# Substitutions in a minibinder against a Streptomyces WXG100 protein

The target was a WXG100 family type VII secretion target from Streptomyces.

Target sequence: MASEFARLLKQDFSDAKADAEACVTAWRKLSTTMDALTNRHRAHVTGPLHRSWKGDDADSALFFLEDVESRLGVVETEAMAVARVVDTTRIWMESAQTALRNAVRRAEEDRFEVDDDGWVTDPTTADLPRNDPDAQQIVADRSGLLGEYRARITAR

Starting binder sequence: DDVSFELEIDEDGNIVTTQEQEKNGKTFVLYNVYDPEKDRIIAVGFVIDEDGNAEMFFTDGDIVEIEKVRVDSAAEARRIAEEIIEEALAND

Backbone model:
Amino acid sequence: MASEFARLLKQDFSDAKADAEACVTAWRKLSTTMDALTNRHRAHVTGPLHRSWKGDDADSALFFLEDVESRLGVVETEAMAVARVVDTTRIWMESAQTALRNAVRRAEEDRFEVDDDGWVTDPTTADLPRNDPDAQQIVADRSGLLGEYRARITAR
Amino acid sequence: DDVSFELEIDEDGNIVTTQEQEKNGKTFVLYNVYDPEKDRIIAVGFVIDEDGNAEMFFTDGDIVEIEKVRVDSAAEARRIAEEIIEEALAND
Repeated sequence: MASEFARLLKQDFSDAKADAEACVTAWRKLSTTMDALTNRHRAHVTGPLHRSWKGDDADSALFFLEDVESRLGVVETEAMAVARVVDTTRIWMESAQTALRNAVRRAEEDRFEVDDDGWVTDPTTADLPRNDPDAQQIVADRSGLLGEYRARITAR
Repeated sequence: DDVSFELEIDEDGNIVTTQEQEKNGKTFVLYNVYDPEKDRIIAVGFVIDEDGNAEMFFTDGDIVEIEKVRVDSAAEARRIAEEIIEEALAND
């Protein structure tokens, strides 16, 4: 668990992002290419044969060709679905990392410390006098903030 | 009814699809090559009866040809279609 927090926080996704973007692009390209192929098949194979070829054999063949077009459409839809899954997964992971980094940054801006396990501590109160009422109020105020930052980081 | 569908991308980036179906004693074969750079389809198909008599069609987007041929099997039809399409691509 500790190594996974540090890995997620520090993970450089630049290579993985480039690979995912290339993968999304390739699958989207396949999907658009299949759409163009299907349109060409309809316009330049099925359509002209429908007009030129007559008889019972032609009717059966045209039915077969329409089934071909349906199967090509399935490939198009499946390629787009793969692209959407890859892209959505990448976006979700980047959003999670950004949210975690922001939570850690905000805790550090309030002078808390976040260790490699994601545990938040407050070093600013460690040396305060125990018998000082002002110090006790400072500890109480920061203890509330500490709990809030721990909750934000744990939710990631 | 037996149906098969195959799709591959060749080394030039063309999409090659093959479909075969047997129905009512007839065998249907379709071989498609789509060139995405030229937005061009070349197709060869067959309707083969039980005796091996067939009607073959060819289209390259501009020309549609239909002729009667003799083909003994779907495998032979496939081989003939591949040769016709390779020739058409080579002349392109």

All structures and binding outcomes described here were computed, and none was measured.

## Round 1

The first substitution was phenylalanine in place of binder Tyr34, which lay against target Thr33, Ala36, Leu37 and Arg40. Computed binding hardly moved, and the starting design remained the incumbent. Phenylalanine reached the same residues, suggesting that the hydroxyl added little.

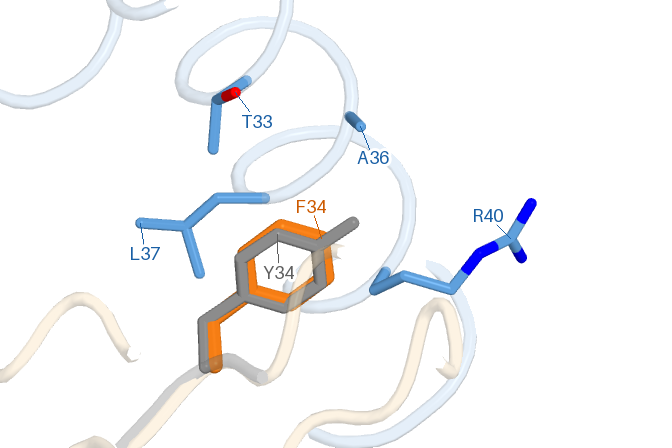
Phenylalanine (orange) in place of binder Tyr34 (gray), with target Thr33, Ala36, Leu37 and Arg40 in blue. Each close-up shows one of several predicted models, with close polar atoms joined by dashes; the text counts only contacts that most of the models share.

## Round 2

The binder took histidine in place of Tyr34 and aspartate in place of Thr59. The tyrosine had covered the target helix around Leu37, while the threonine touched target Val45 and hydrogen-bonded to the His44 backbone. This pair scored far below the incumbent. No reliable complex emerged, so neither substitution could be blamed individually.

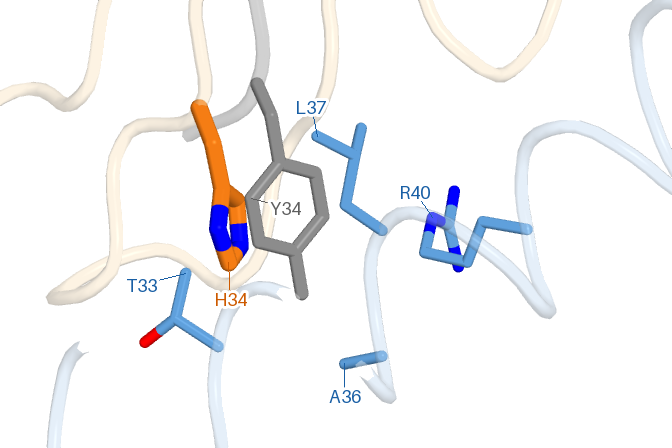
Histidine in place of binder Tyr34, with target Thr33, Ala36, Leu37 and Arg40.

## Round 3

Asparagine went in place of binder Asp39, which met target Arg40 through packing, a backbone hydrogen bond and a salt bridge. The variant ranked level with the incumbent and was set aside. Only the salt bridge disappeared, so that charge pair was probably dispensable.

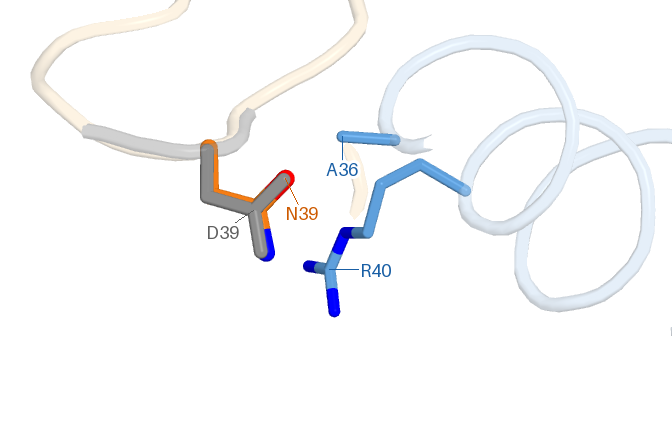
Asparagine in place of binder Asp39, beside target Ala36 and Arg40.

## Round 4

Next came arginine in place of binder Ile41, which nestled against target Arg40, His41 and Val45. It was predicted to impair binding. Arginine hydrogen-bonded to target His41 and the Leu37 backbone but lost contact with Arg40. Those bonds may not have repaid the cost of confining a charge near another arginine.

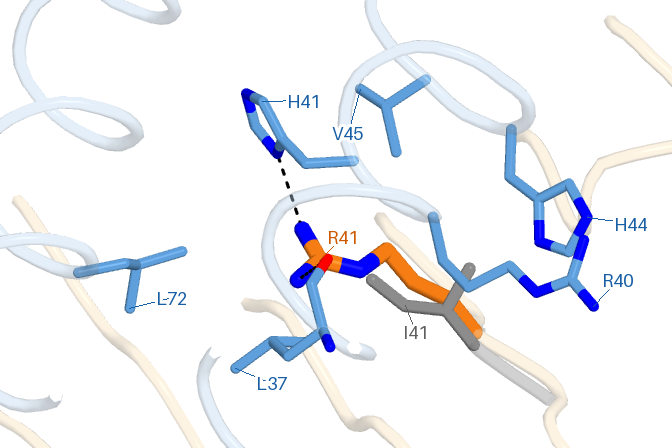
Arginine in place of binder Ile41, with target Leu37, Arg40, His41 and Val45.

## Round 5

This round combined aspartate in place of binder Asn24, a loop residue without lasting target contact, and serine in place of binder Ala43, which touched target Val45. Computed binding went up, making this the incumbent. Ser43 still touched that valine, Asp24 found no steady partner, and binder Thr59 lost its hold on target His44 and Val45. The contacts did not explain the gain, and neither substitution was tested alone.

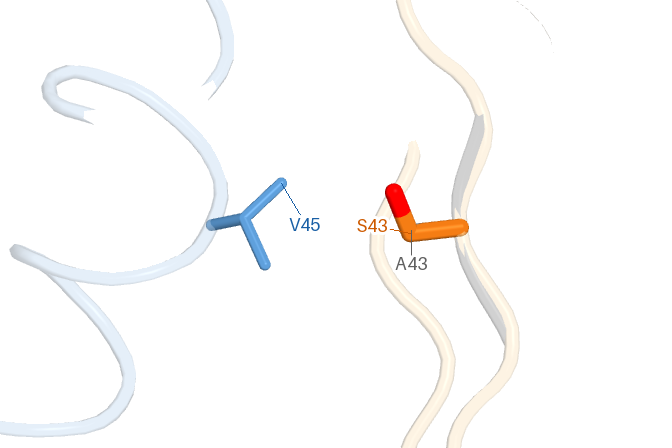
Serine in place of binder Ala43, next to target Val45.

## Round 6

Aspartate was tried in place of binder Phe28, whose ring rested on target Ser60, Ala61 and Phe64. The design ranked lower than the incumbent. Aspartate hydrogen-bonded to Ser60 and still met Phe64, but no longer Ala61. A carboxylate is costly to strip of water, which may have mattered beside this largely nonpolar patch.

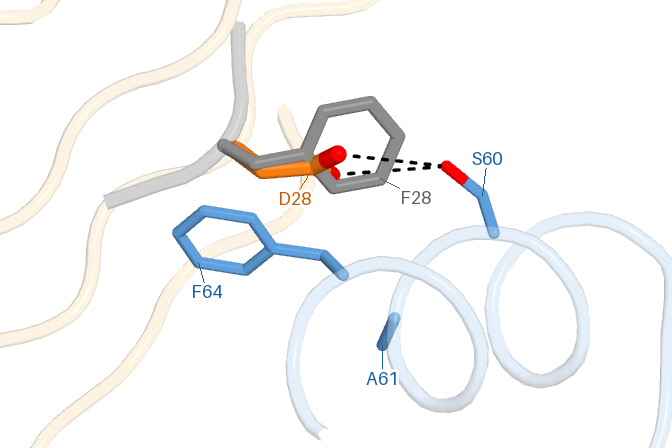
Aspartate in place of binder Phe28, with target Ser60, Ala61 and Phe64.

## Round 7

The binder received threonine in place of Val16, which had no consistent target partner, and tyrosine in place of Phe28, the ring over target Ser60, Ala61 and Phe64. Predicted binding stayed about the same, and neither was kept. Tyrosine preserved those contacts and added a hydrogen bond to Ser60, perhaps merely replacing one to water.

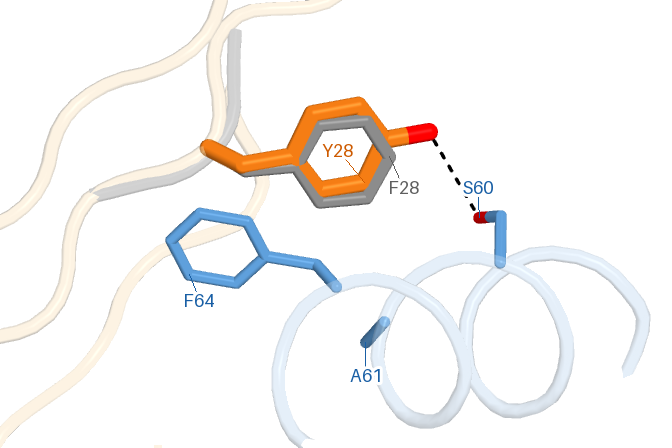
Tyrosine in place of binder Phe28, with target Ser60, Ala61 and Phe64.

## Round 8

Arginine in place of binder Leu7 came with isoleucine in place of binder Phe57. The leucine had contacted target Met34 and Val75, and the phenylalanine target Leu49, Trp53 and Leu65. Computed binding went down steeply, and the binder could not be placed with confidence. Charging one hydrophobic contact while shrinking another was a plausible cause, though their shares were unknown.

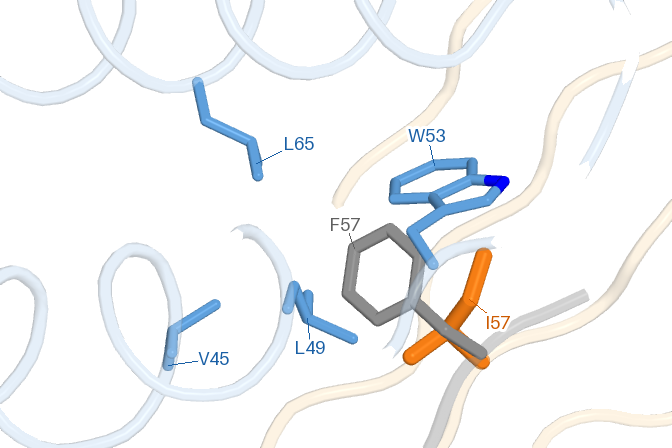
Isoleucine in place of binder Phe57, with target Val45, Leu49, Trp53 and Leu65.

## Round 9

Serine was put in place of binder Glu55, which leaned on and hydrogen-bonded to target Trp53, close to target Asp57. The variant was expected to be a stronger binder and became the incumbent. Serine stayed against Trp53 and hydrogen-bonded to Asp57, which also gained a salt bridge from binder Lys68. Relief of repulsion between the two acids likely helped.

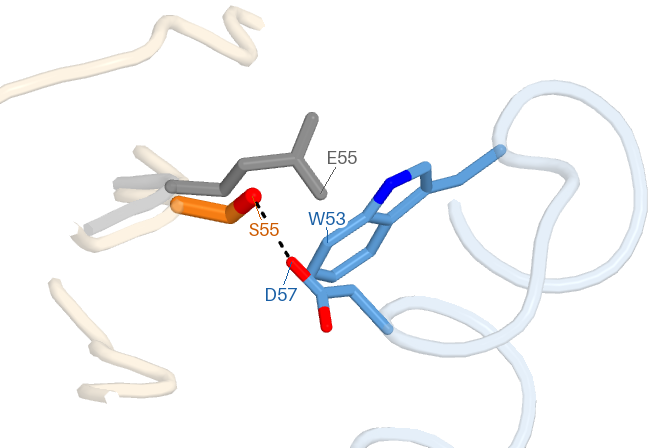
Serine in place of binder Glu55, beside target Trp53 and Asp57.

## Round 10

The substitution here was isoleucine in place of binder Val29, which only grazed target Phe64. The ranking was essentially unchanged, so valine stayed. Isoleucine made the same glancing contact, its extra carbon apparently finding little to cover.

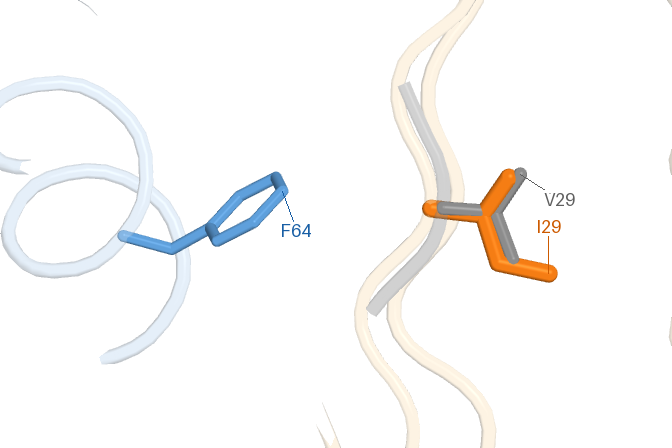
Isoleucine in place of binder Val29, near target Phe64.

## Round 11

Phenylalanine in place of binder Tyr34 was tried on the updated incumbent, where tyrosine still covered target Thr33, Ala36, Leu37 and Arg40. It scored about even and was not adopted. All those contacts survived, again implying that the ring did the work.

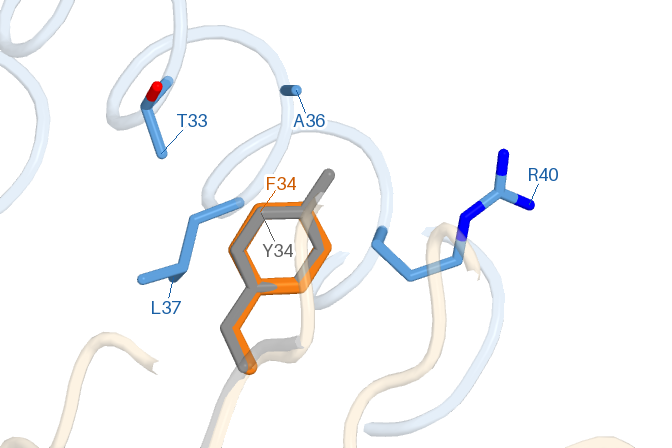
Phenylalanine in place of binder Tyr34, with target Thr33, Ala36, Leu37 and Arg40.

## Round 12

Glutamate went in place of binder Asp39, which held target Arg40 by a salt bridge and a backbone hydrogen bond. Computed binding held steady, leaving the incumbent as it was. The salt bridge persisted, but the hydrogen bond vanished, as did one from binder Gly61 to target His44. Neither bond seemed decisive.

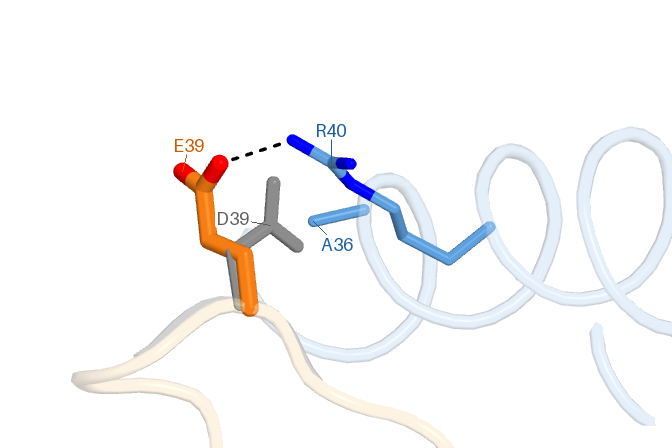
Glutamate in place of binder Asp39, beside target Ala36 and Arg40.

## Round 13

Histidine in place of binder Tyr34, the ring spanning target Thr33, Ala36, Leu37 and Arg40, was now tested alone. It ranked lower than the incumbent. Histidine reached only Leu37, and binder Ile15 and Ile41 also lost contacts along that helix. The smaller, more polar ring probably supported this cluster less well.

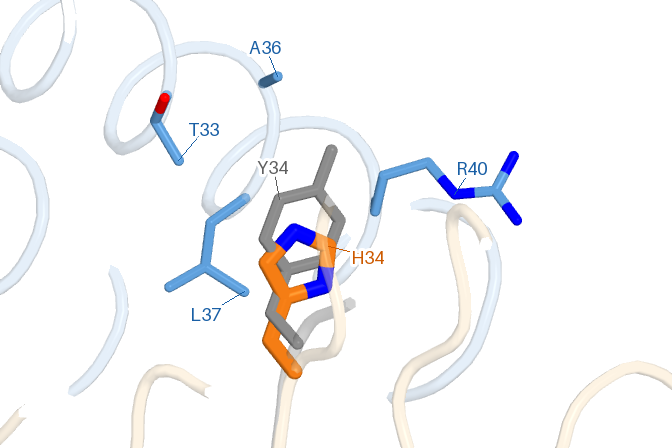
Histidine in place of binder Tyr34, with target Thr33, Ala36, Leu37 and Arg40.

## Round 14

This variant carried arginine in place of binder Ile15, which sat on target Thr33, Met34 and Leu37, and alanine in place of binder Phe57, which met target Leu49, Trp53 and Leu65. A far weaker binder was expected, and no trustworthy bound arrangement was found. Either substitution, or both, could have disrupted hydrophobic packing.

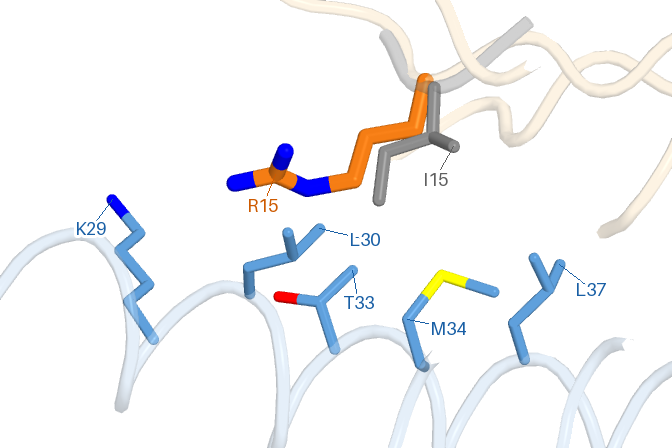
Arginine in place of binder Ile15, with target Leu30, Thr33, Met34 and Leu37.

## Round 15

Tyrosine in place of binder Phe28 returned by itself, at the position facing target Ser60, Ala61 and Phe64. It scored alongside the incumbent and was not retained. The ring contacts remained, and the added hydrogen bond to Ser60 again brought no evident benefit.

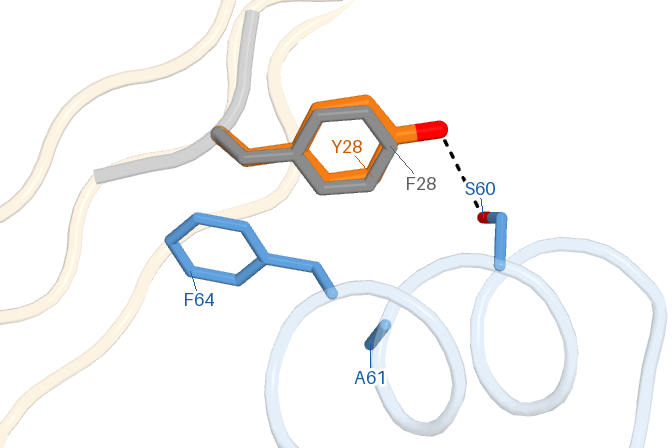
Tyrosine in place of binder Phe28, near target Ser60, Ala61 and Phe64.

## Round 16

Glycine in place of binder Phe28 removed the side chain lying on target Ser60, Ala61 and Phe64. This was predicted to improve binding, and the variant became the incumbent.

Glycine scarcely brushed Phe64. Elsewhere, binder Lys23 settled onto target Phe63 and Phe64, and binder Ile41 reached target Leu37. Binder Phe5 left target Leu72 and Val75, and binder Gln19 left Phe64. Removing the ring may have let the sheet seat differently without the charge that aspartate brought, although these mixed changes gave no firm explanation.

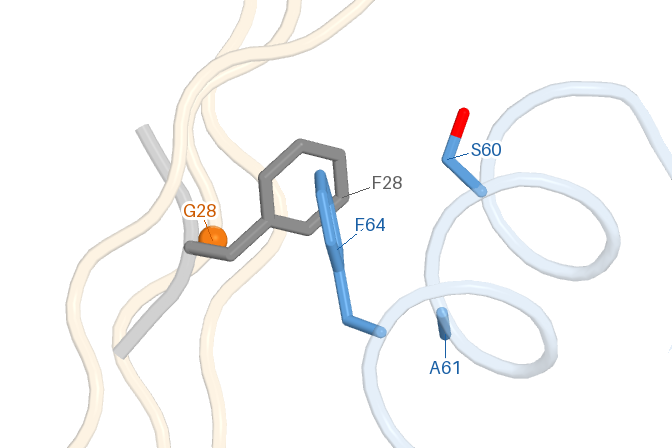
Glycine in place of binder Phe28, with target Ser60, Ala61 and Phe64.

## Round 17

Methionine in place of binder Tyr34 was paired with threonine in place of binder Asp62. The tyrosine had covered target Thr33, Ala36, Leu37 and Arg40, while the aspartate just skimmed target His44. Computed binding went down.

Methionine contacted only Leu37, threonine had no stable partner, and binder Ile15 and Pro36 lost target Thr33. New hydrogen bonds elsewhere, to target Arg40 and His41, evidently did not compensate. The resemblance to round 13 suggested that the broad ring was missed, but methionine was never tested alone.

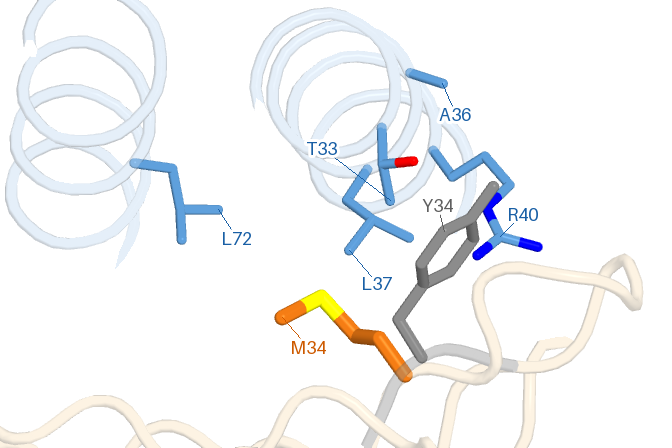
Methionine in place of binder Tyr34, with target Thr33, Ala36, Leu37 and Arg40.

## Round 18

The binder took aspartate in place of Phe5, which rested on target Arg71, and serine in place of Gly61, which made a backbone hydrogen bond to target His44. The pair scored below the incumbent. Serine kept that bond, and aspartate formed a salt bridge with Arg71, so the contacts offered no clear cause. Losing either the ring or glycine's backbone freedom might have been responsible.

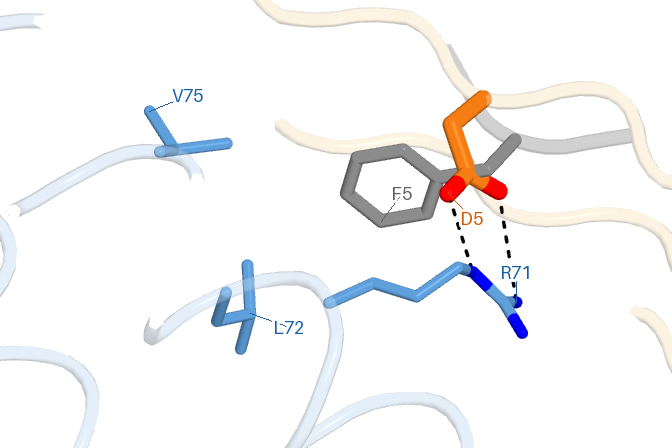
Aspartate in place of binder Phe5, with target Arg71, Leu72 and Val75.

## The resulting design

The best design was the incumbent from round 16, which ranked far higher than the start and had a confidently predicted interface. It carried aspartate in place of Asn24, glycine in place of Phe28, and serine in place of both Ala43 and Glu55.

Final binder sequence: DDVSFELEIDEDGNIVTTQEQEKDGKTGVLYNVYDPEKDRIISVGFVIDEDGNASMFFTDGDIVEIEKVRVDSAAEARRIAEEIIEEALAND

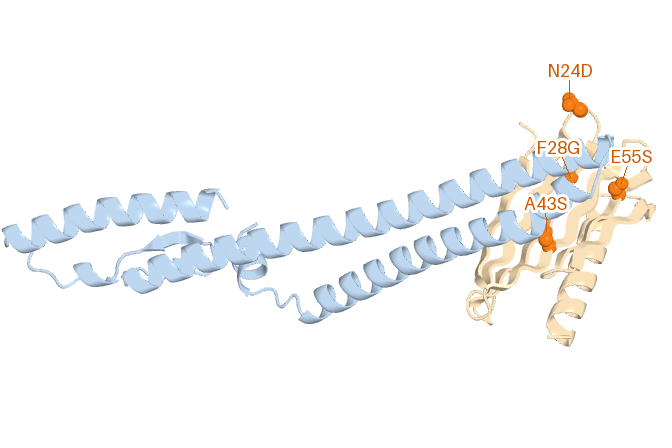
The whole final complex, with the target pale blue, the binder pale orange and the side chains that differ from the start as orange spheres.

## What the predictions favored

The predictions favored a sheet presenting hydrophobic side chains to the target's helices. Binder Leu7, Ile15 and Ile41 covered the region around target Met34, Leu37 and Val45, binder Leu30 met target Phe64, Leu65 and Val68, and binder Phe57 lay against target Leu49 and Trp53. Binder position 34 did best with tyrosine or phenylalanine.

Small, neutral residues were favored at two other binder positions: serine at 55, facing target Asp57, and glycine at 28, near target Phe64. Binder Asp24 and Ser43 were supported only as a pair, while position 39 accepted aspartate, asparagine or glutamate.

On the binder, the predictions argued against acids at 28 and 55, arginine at 41 and histidine at 34. Paired substitutions also cautioned, less specifically, against charging positions 5, 7, 15 or 59, or shrinking Phe57. An extra hydrogen bond or salt bridge was no guarantee of better computed binding.